# A minibinder against clostridial Cu-Zn superoxide dismutase

A tryptophan on a β-strand is the landmark of this site on Cu-Zn superoxide dismutase from Clostridia. Around it lie a phenylalanine, several charged and polar side chains, and the target's C-terminal tail. The binder is a helical protein of 68 residues.

Target sequence: MDNQSVTPADIFADLLRFRAPSAVAWVRGGASAPAISGLVKFYHTPYGGVLVEAEIFNLPNKNMPGATDFYAMHIHQNGDCSDNFANTGEHYNPTNAAHPNHAGDMVPLLGNEGYAWTAFYDKRFKIEDILGRSVVIHSHPDDFTTQPSGNSGGKIACGTIMKADYTDQV

Starting binder: GLFKDMLRQFKEEAKKSDDKNEAADRTVEYLERNGYKFSEQFKEDVKQYLRDLHDLVRKHGFSVLERR

Every structure and binding outcome here is a prediction, with no experimental affinity data behind it.

In the starting design, the binder's first and third helices face the target. Binder residues M6, F42, V46 and Y49 gather around the tryptophan, target W26, while binder Y49, D52 and L56 lie against target F57. Each candidate makes one substitution in the working design, meaning the best design so far, and is compared with it.

## Helix 3 beside target R28 and S37

Q: What does Q48A, in the binder's third helix, do to the starting design?

A: Predicted affinity rises sharply, and this candidate becomes the working design. The glutamine rests against target R28 and S37, whereas alanine keeps only the packing with R28. Alanine favors helix formation and has no flexible side chain to immobilize, so it may fit this spot at less cost than a long polar residue. That is an inference, since the contacts alone do not account for so large a gain.

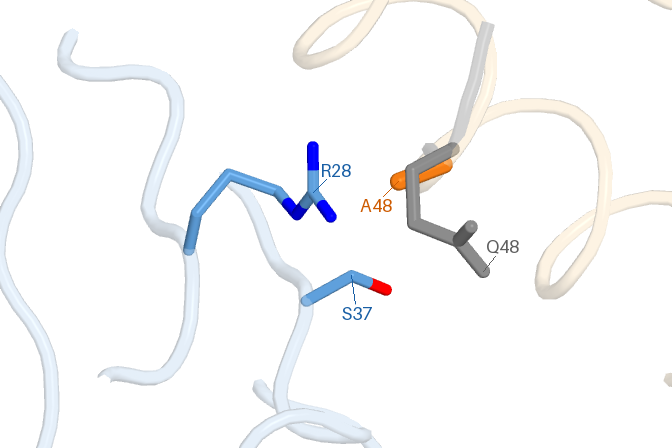
Q48A is shown with the old side chain in gray, the new one in orange, and target R28 and S37 in blue. Dashes in these pictures mark polar contacts in a single prediction; a bond that most other predictions lack is treated as absent in the text.

## Helices 1 and 2

Q: How does the design respond to L7Y in helix 1?

A: Predicted binding is improved, and Y7 joins A48 in the working design. Leucine has no lasting contact with the target, but the longer tyrosine forms a hydrogen bond with target K41.

Nearby contacts shift as well. Binder F3 gains packing against target V24, W26 and A164, while binder L2 loses a backbone hydrogen bond to target D165 and binder K4 leaves target A20. The benefit may come from the new hydrogen bond, from the resettling of the helix, or from both.

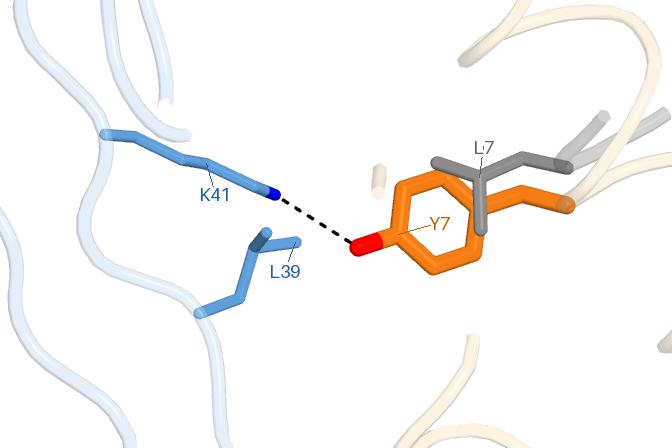
L7Y is shown beside target L39 and K41.

Q: What follows when N34K puts a positive charge on helix 2?

A: Predicted binding is essentially unchanged, so the working design keeps N34. Neither asparagine nor lysine makes a steady contact with the target, which probably leaves the added charge without a partner across the interface.

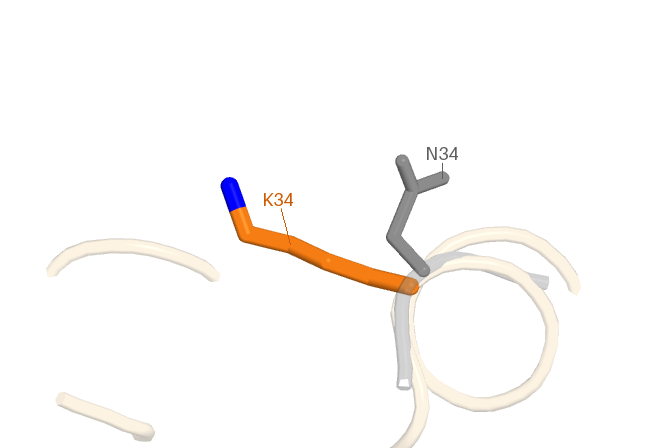
N34K is shown with no target residue near enough to be drawn.

## Helix 3 over target F57

Q: L56A shortens a side chain farther along helix 3. What is the effect?

A: Predicted affinity falls steeply, and L56 stays. Leucine lies against two aromatic residues of the target, F57 and Y115. Alanine only grazes F57 and no longer reaches Y115, so the likely cost is the loss of nonpolar packing over those rings. Alanine's taste for helices is evidently no general remedy: its effect depends on what the replaced side chain contributes.

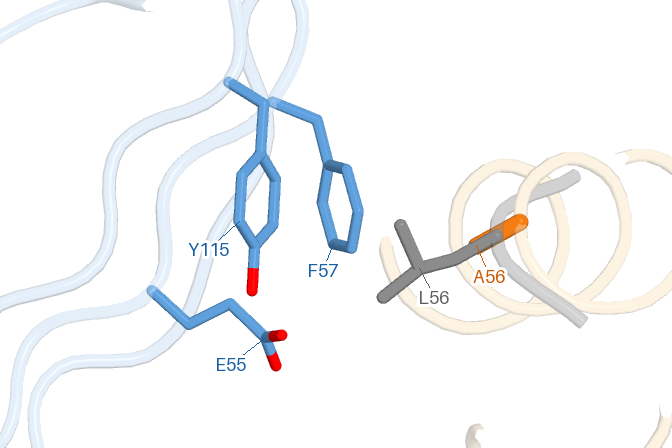
L56A is shown with target E55, F57 and Y115.

Q: One helical turn earlier, D52L exchanges an acid for a branched hydrocarbon. How does this candidate fare?

A: The substitution is predicted to be severely damaging and is not kept. Aspartate hydrogen-bonds to target S37 and N58 while resting on F57. Leucine touches S37 and F57, but its side chain cannot form either bond.

Elsewhere, binder F3 and Y7 lose their contacts with target K41, and binder Y49 comes away from target F57. A gained contact between binder Y36 and target T167 does not appear to compensate.

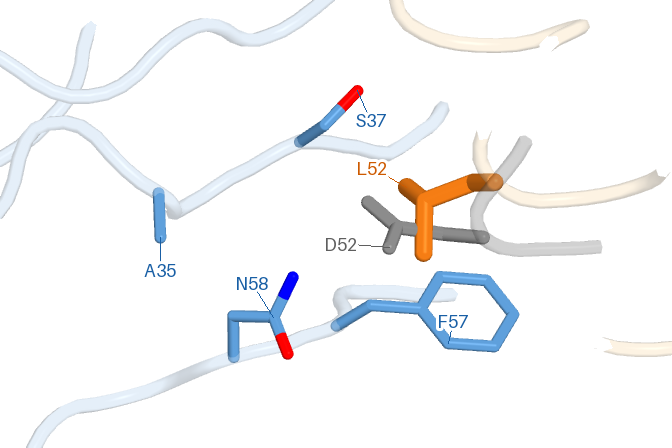
D52L is shown among target A35, S37, F57 and N58.

Q: What happens with D52M, which places a flexible, unbranched side chain at the same position?

A: It is predicted to weaken binding greatly, so D52 remains. Methionine keeps the packing against target F57 but gives up the hydrogen bonds to S37 and N58. Two differently shaped nonpolar residues now share the same loss, which suggests that these polar bonds are what makes aspartate valuable. Being next to an aromatic ring does not by itself mean that a position needs a hydrophobic residue.

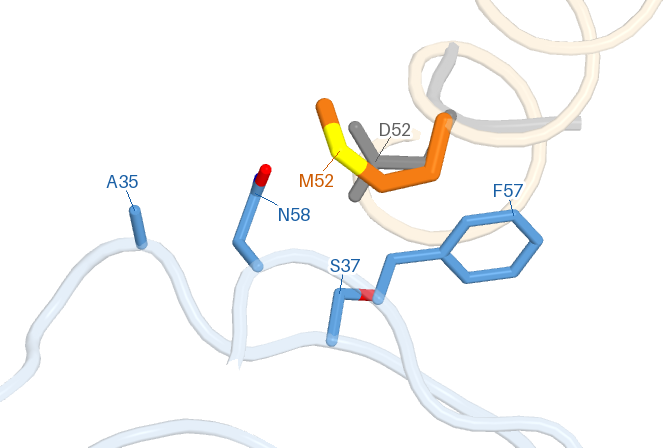
D52M is shown with target A35, S37, F57 and N58.

Q: Next door in helix 3, what does L53Y do?

A: Predicted binding is much reduced, and the working design retains L53. Leucine only brushes target F57, whereas tyrosine packs against it. Binder F42 also gains a contact with target Q169 and binder D45 one with target W26, while binder R67 loses its contact with target R17.

These changes do not readily explain the large drop. The bulky ring may disturb the binder's own packing or the way it sits on the target. Added contacts are no guarantee of a better design.

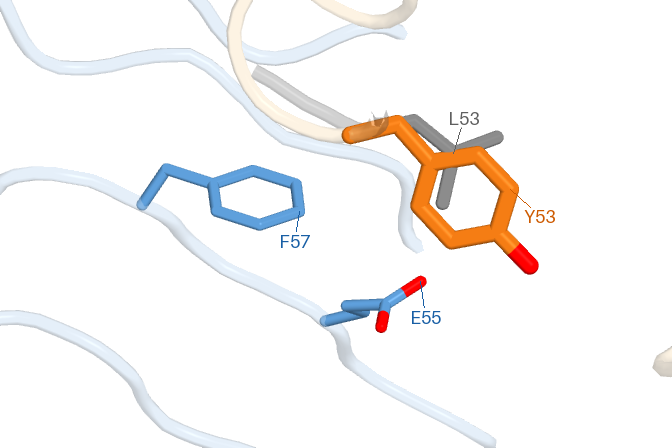
L53Y is shown near target E55 and F57.

## Opposite target K41 and R28

Q: Back in helix 1, Y7S keeps a hydroxyl group on a smaller side chain. What is the outcome?

A: Predicted affinity falls, and Y7 is kept. Serine loses the hydrogen bond to target K41 and finds no other stable contact. Of leucine, serine and tyrosine, only tyrosine engages K41, and it is favored over both. The position seems to need reach as well as a polar tip.

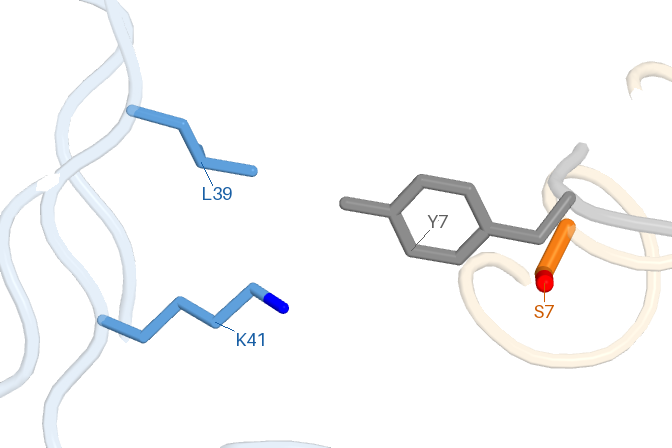
Y7S is shown beside target L39 and K41.

Q: How does D45N, which removes a negative charge from helix 3, affect the design?

A: The substitution is predicted to be tolerated, with no clear gain, so D45 stays. Aspartate packs against target R28 and forms a salt bridge with it. Asparagine, nearly the same shape, preserves the packing and makes a hydrogen bond instead. A neutral polar partner appears to serve this arginine about as well as a charged one.

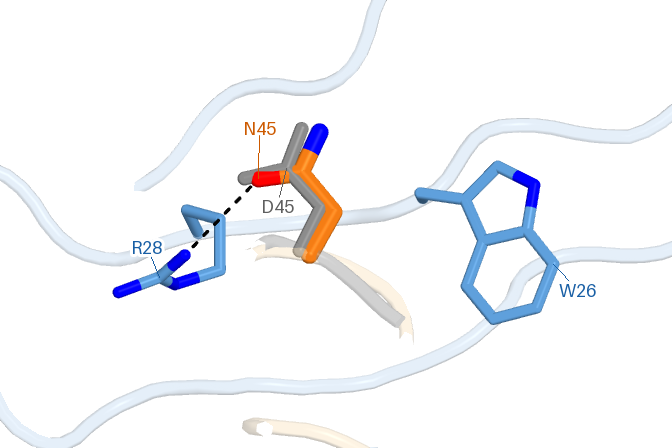
D45N is shown with target W26 and R28.

## The binder loop and the target's tail

Q: F38N lies in the loop between helices 2 and 3. What comes of trading its ring for an amide?

A: Predicted affinity holds about level, and the working design stays as it is. Phenylalanine makes only glancing contact with target D168, and asparagine is just as marginal against Y166 and T167. Neither seems to contribute much to the interface.

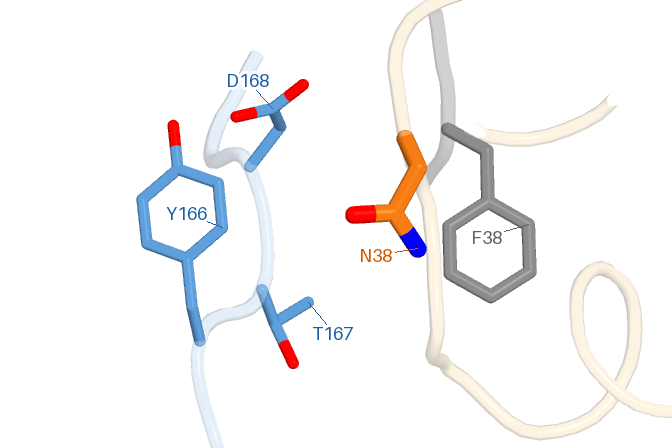
F38N is shown alongside target Y166, T167 and D168.

Q: What does S39Y do at the next position in the loop?

A: It leaves predicted binding about the same and is not carried forward. Serine hydrogen-bonds to target D168, both through its side chain and by a backbone bond. Tyrosine instead hydrogen-bonds to target Y166 and to the backbone of Q169 and V170, and it lies against Y166, D168 and Q169.

Meanwhile, binder F42 loses its packing with target W26. That loss may offset the gains, or contacts with a possibly mobile tail may simply be worth little.

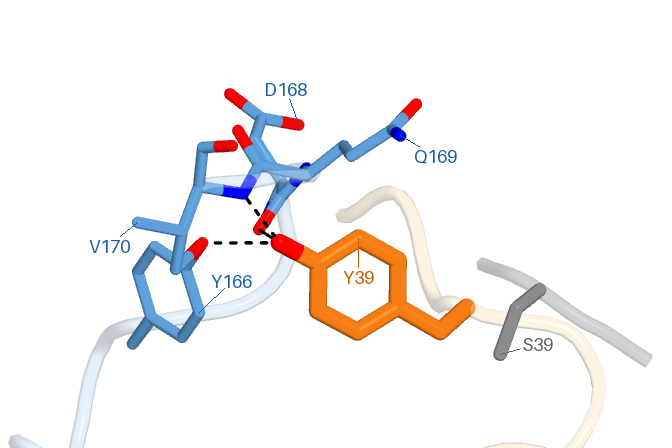
S39Y is shown with target Y166, D168, Q169 and V170.

Q: In the same loop, how does K37H compare with the working design?

A: Predicted binding is effectively unchanged, and K37 remains. Both lysine and histidine form a backbone-to-backbone hydrogen bond with target D168. That bond uses no side-chain atoms, which probably explains why the exchange matters so little.

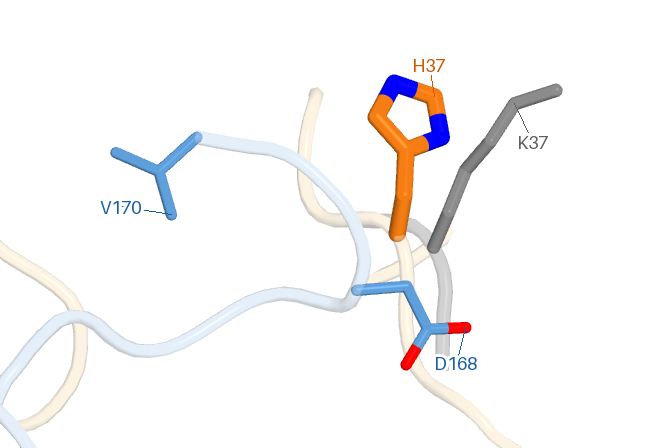
K37H is shown near target D168 and V170.

Q: And what of K37V, with its short, branched side chain?

A: Valine is predicted to be tolerated but brings no advantage, so it is not adopted. The main-chain bond to target D168 persists, and added packing against target V170 makes no evident difference. All three residues tried at this position keep the backbone bond and fare alike.

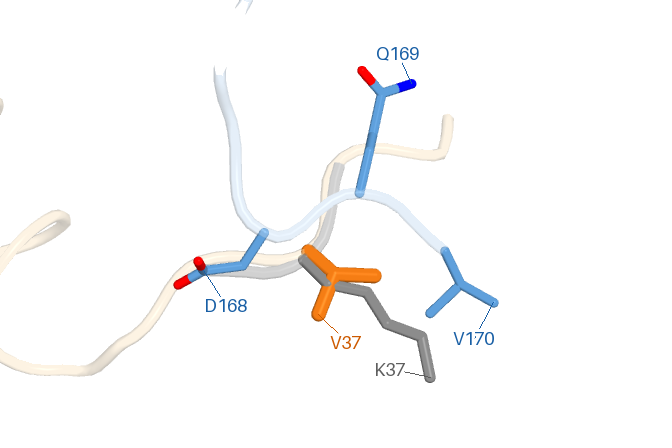
K37V is shown with target D168, Q169 and V170.

## Around target W26 and out to the rim

Q: Near the start of helix 1, what is the effect of F3L?

A: The substitution is predicted to be advantageous, and L3 enters the working design alongside Y7 and A48. Phenylalanine spreads across target P21, V24, W26, L39, K41 and A164, while leucine touches just P21 and W26.

A smaller footprint does not itself explain the gain. One possibility is that leucine keeps the useful nonpolar contact with the proline and tryptophan while fitting with less strain than a rigid ring.

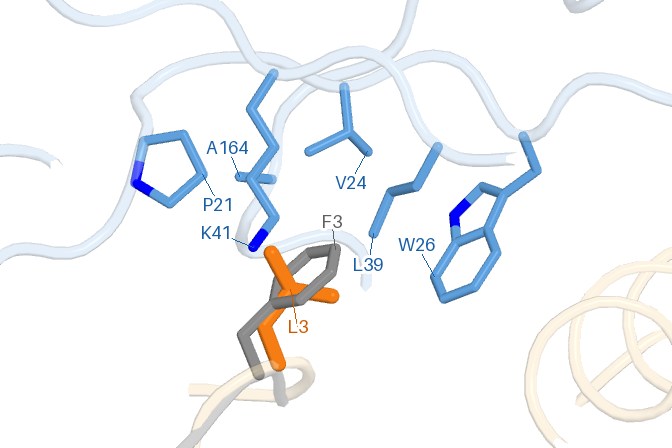
F3L is shown among target P21, V24, W26, L39, K41 and A164.

Q: K59E reverses a charge late in helix 3. How does the design respond?

A: Predicted affinity scarcely moves, and the working design keeps K59. Lysine forms a salt bridge with target E113, whereas glutamate has no consistent target contact. Binder R67 also picks up packing against target F18. The bridge may contribute little, as is common for ion pairs exposed to water, or the new contact may balance its loss.

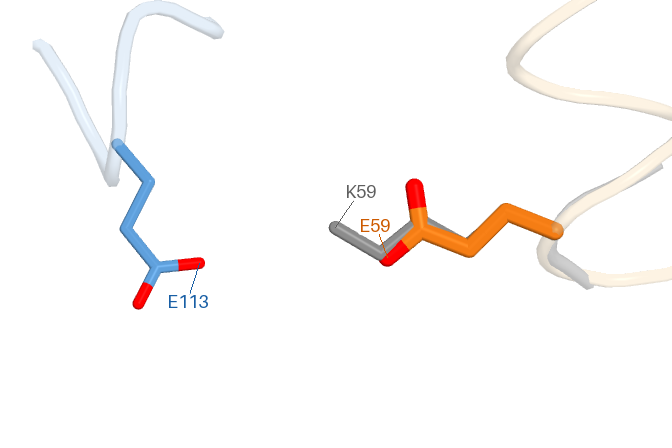
K59E is shown with target E113.

Q: What does F42M do near the beginning of helix 3?

A: Predicted binding is about unchanged, so F42 is retained. Phenylalanine sits against target W26 and M162. Methionine keeps the W26 contact and touches T167 in place of M162, and binder R67 again gains contact with target F18. A sizeable nonpolar side chain seems sufficient here, whether or not it is aromatic.

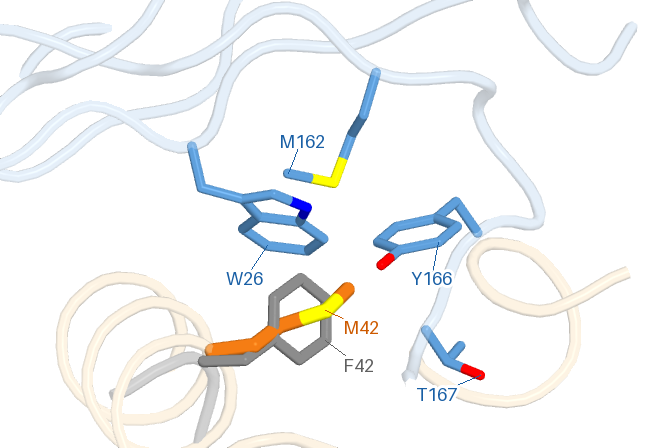
F42M is shown with target W26, M162, Y166 and T167.

## The whole interface

The best design of the series carries F3L, L7Y and Q48A. Its predicted binding is greatly improved over the start, and its interface is modelled with confidence.

Final binder: GLLKDMYRQFKEEAKKSDDKNEAADRTVEYLERNGYKFSEQFKEDVKAYLRDLHDLVRKHGFSVLERR

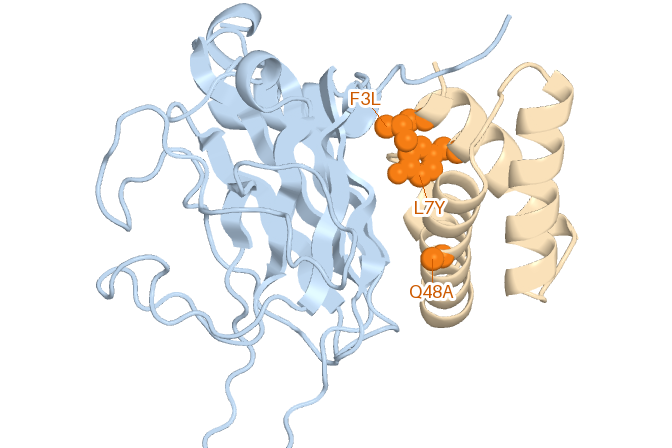
The final complex is shown with the target in pale blue, the binder in pale orange, and the side chains that differ from the start as orange spheres.

## What this target wants from a binder

The predictions favor nonpolar cover for target W26 and F57. Binder L3, M6, F42, V46 and Y49 surround W26, although M6, V46 and Y49 are never varied. Leucine is preferred to phenylalanine at binder position 3, and position 42 accepts phenylalanine or methionine. Position 56 needs enough nonpolar bulk, as leucine has, to reach target F57 and Y115, while position 48 does much better with alanine than with glutamine.

Among polar contacts, the predictions favor aspartate at binder position 52, bonded to target S37 and N58, and tyrosine at position 7, reaching target K41. Position 45 can meet target R28 with either an acid or an amide. The substitutions tried at binder positions 34, 37 to 39 and 59 make little predicted difference.

The changes to avoid, on these predictions, are a nonpolar residue at binder position 52, a bulky tyrosine at 53, and a short side chain at 56 or 7. The stretch of helix 3 facing target F57 is the least forgiving part of the modelled interface.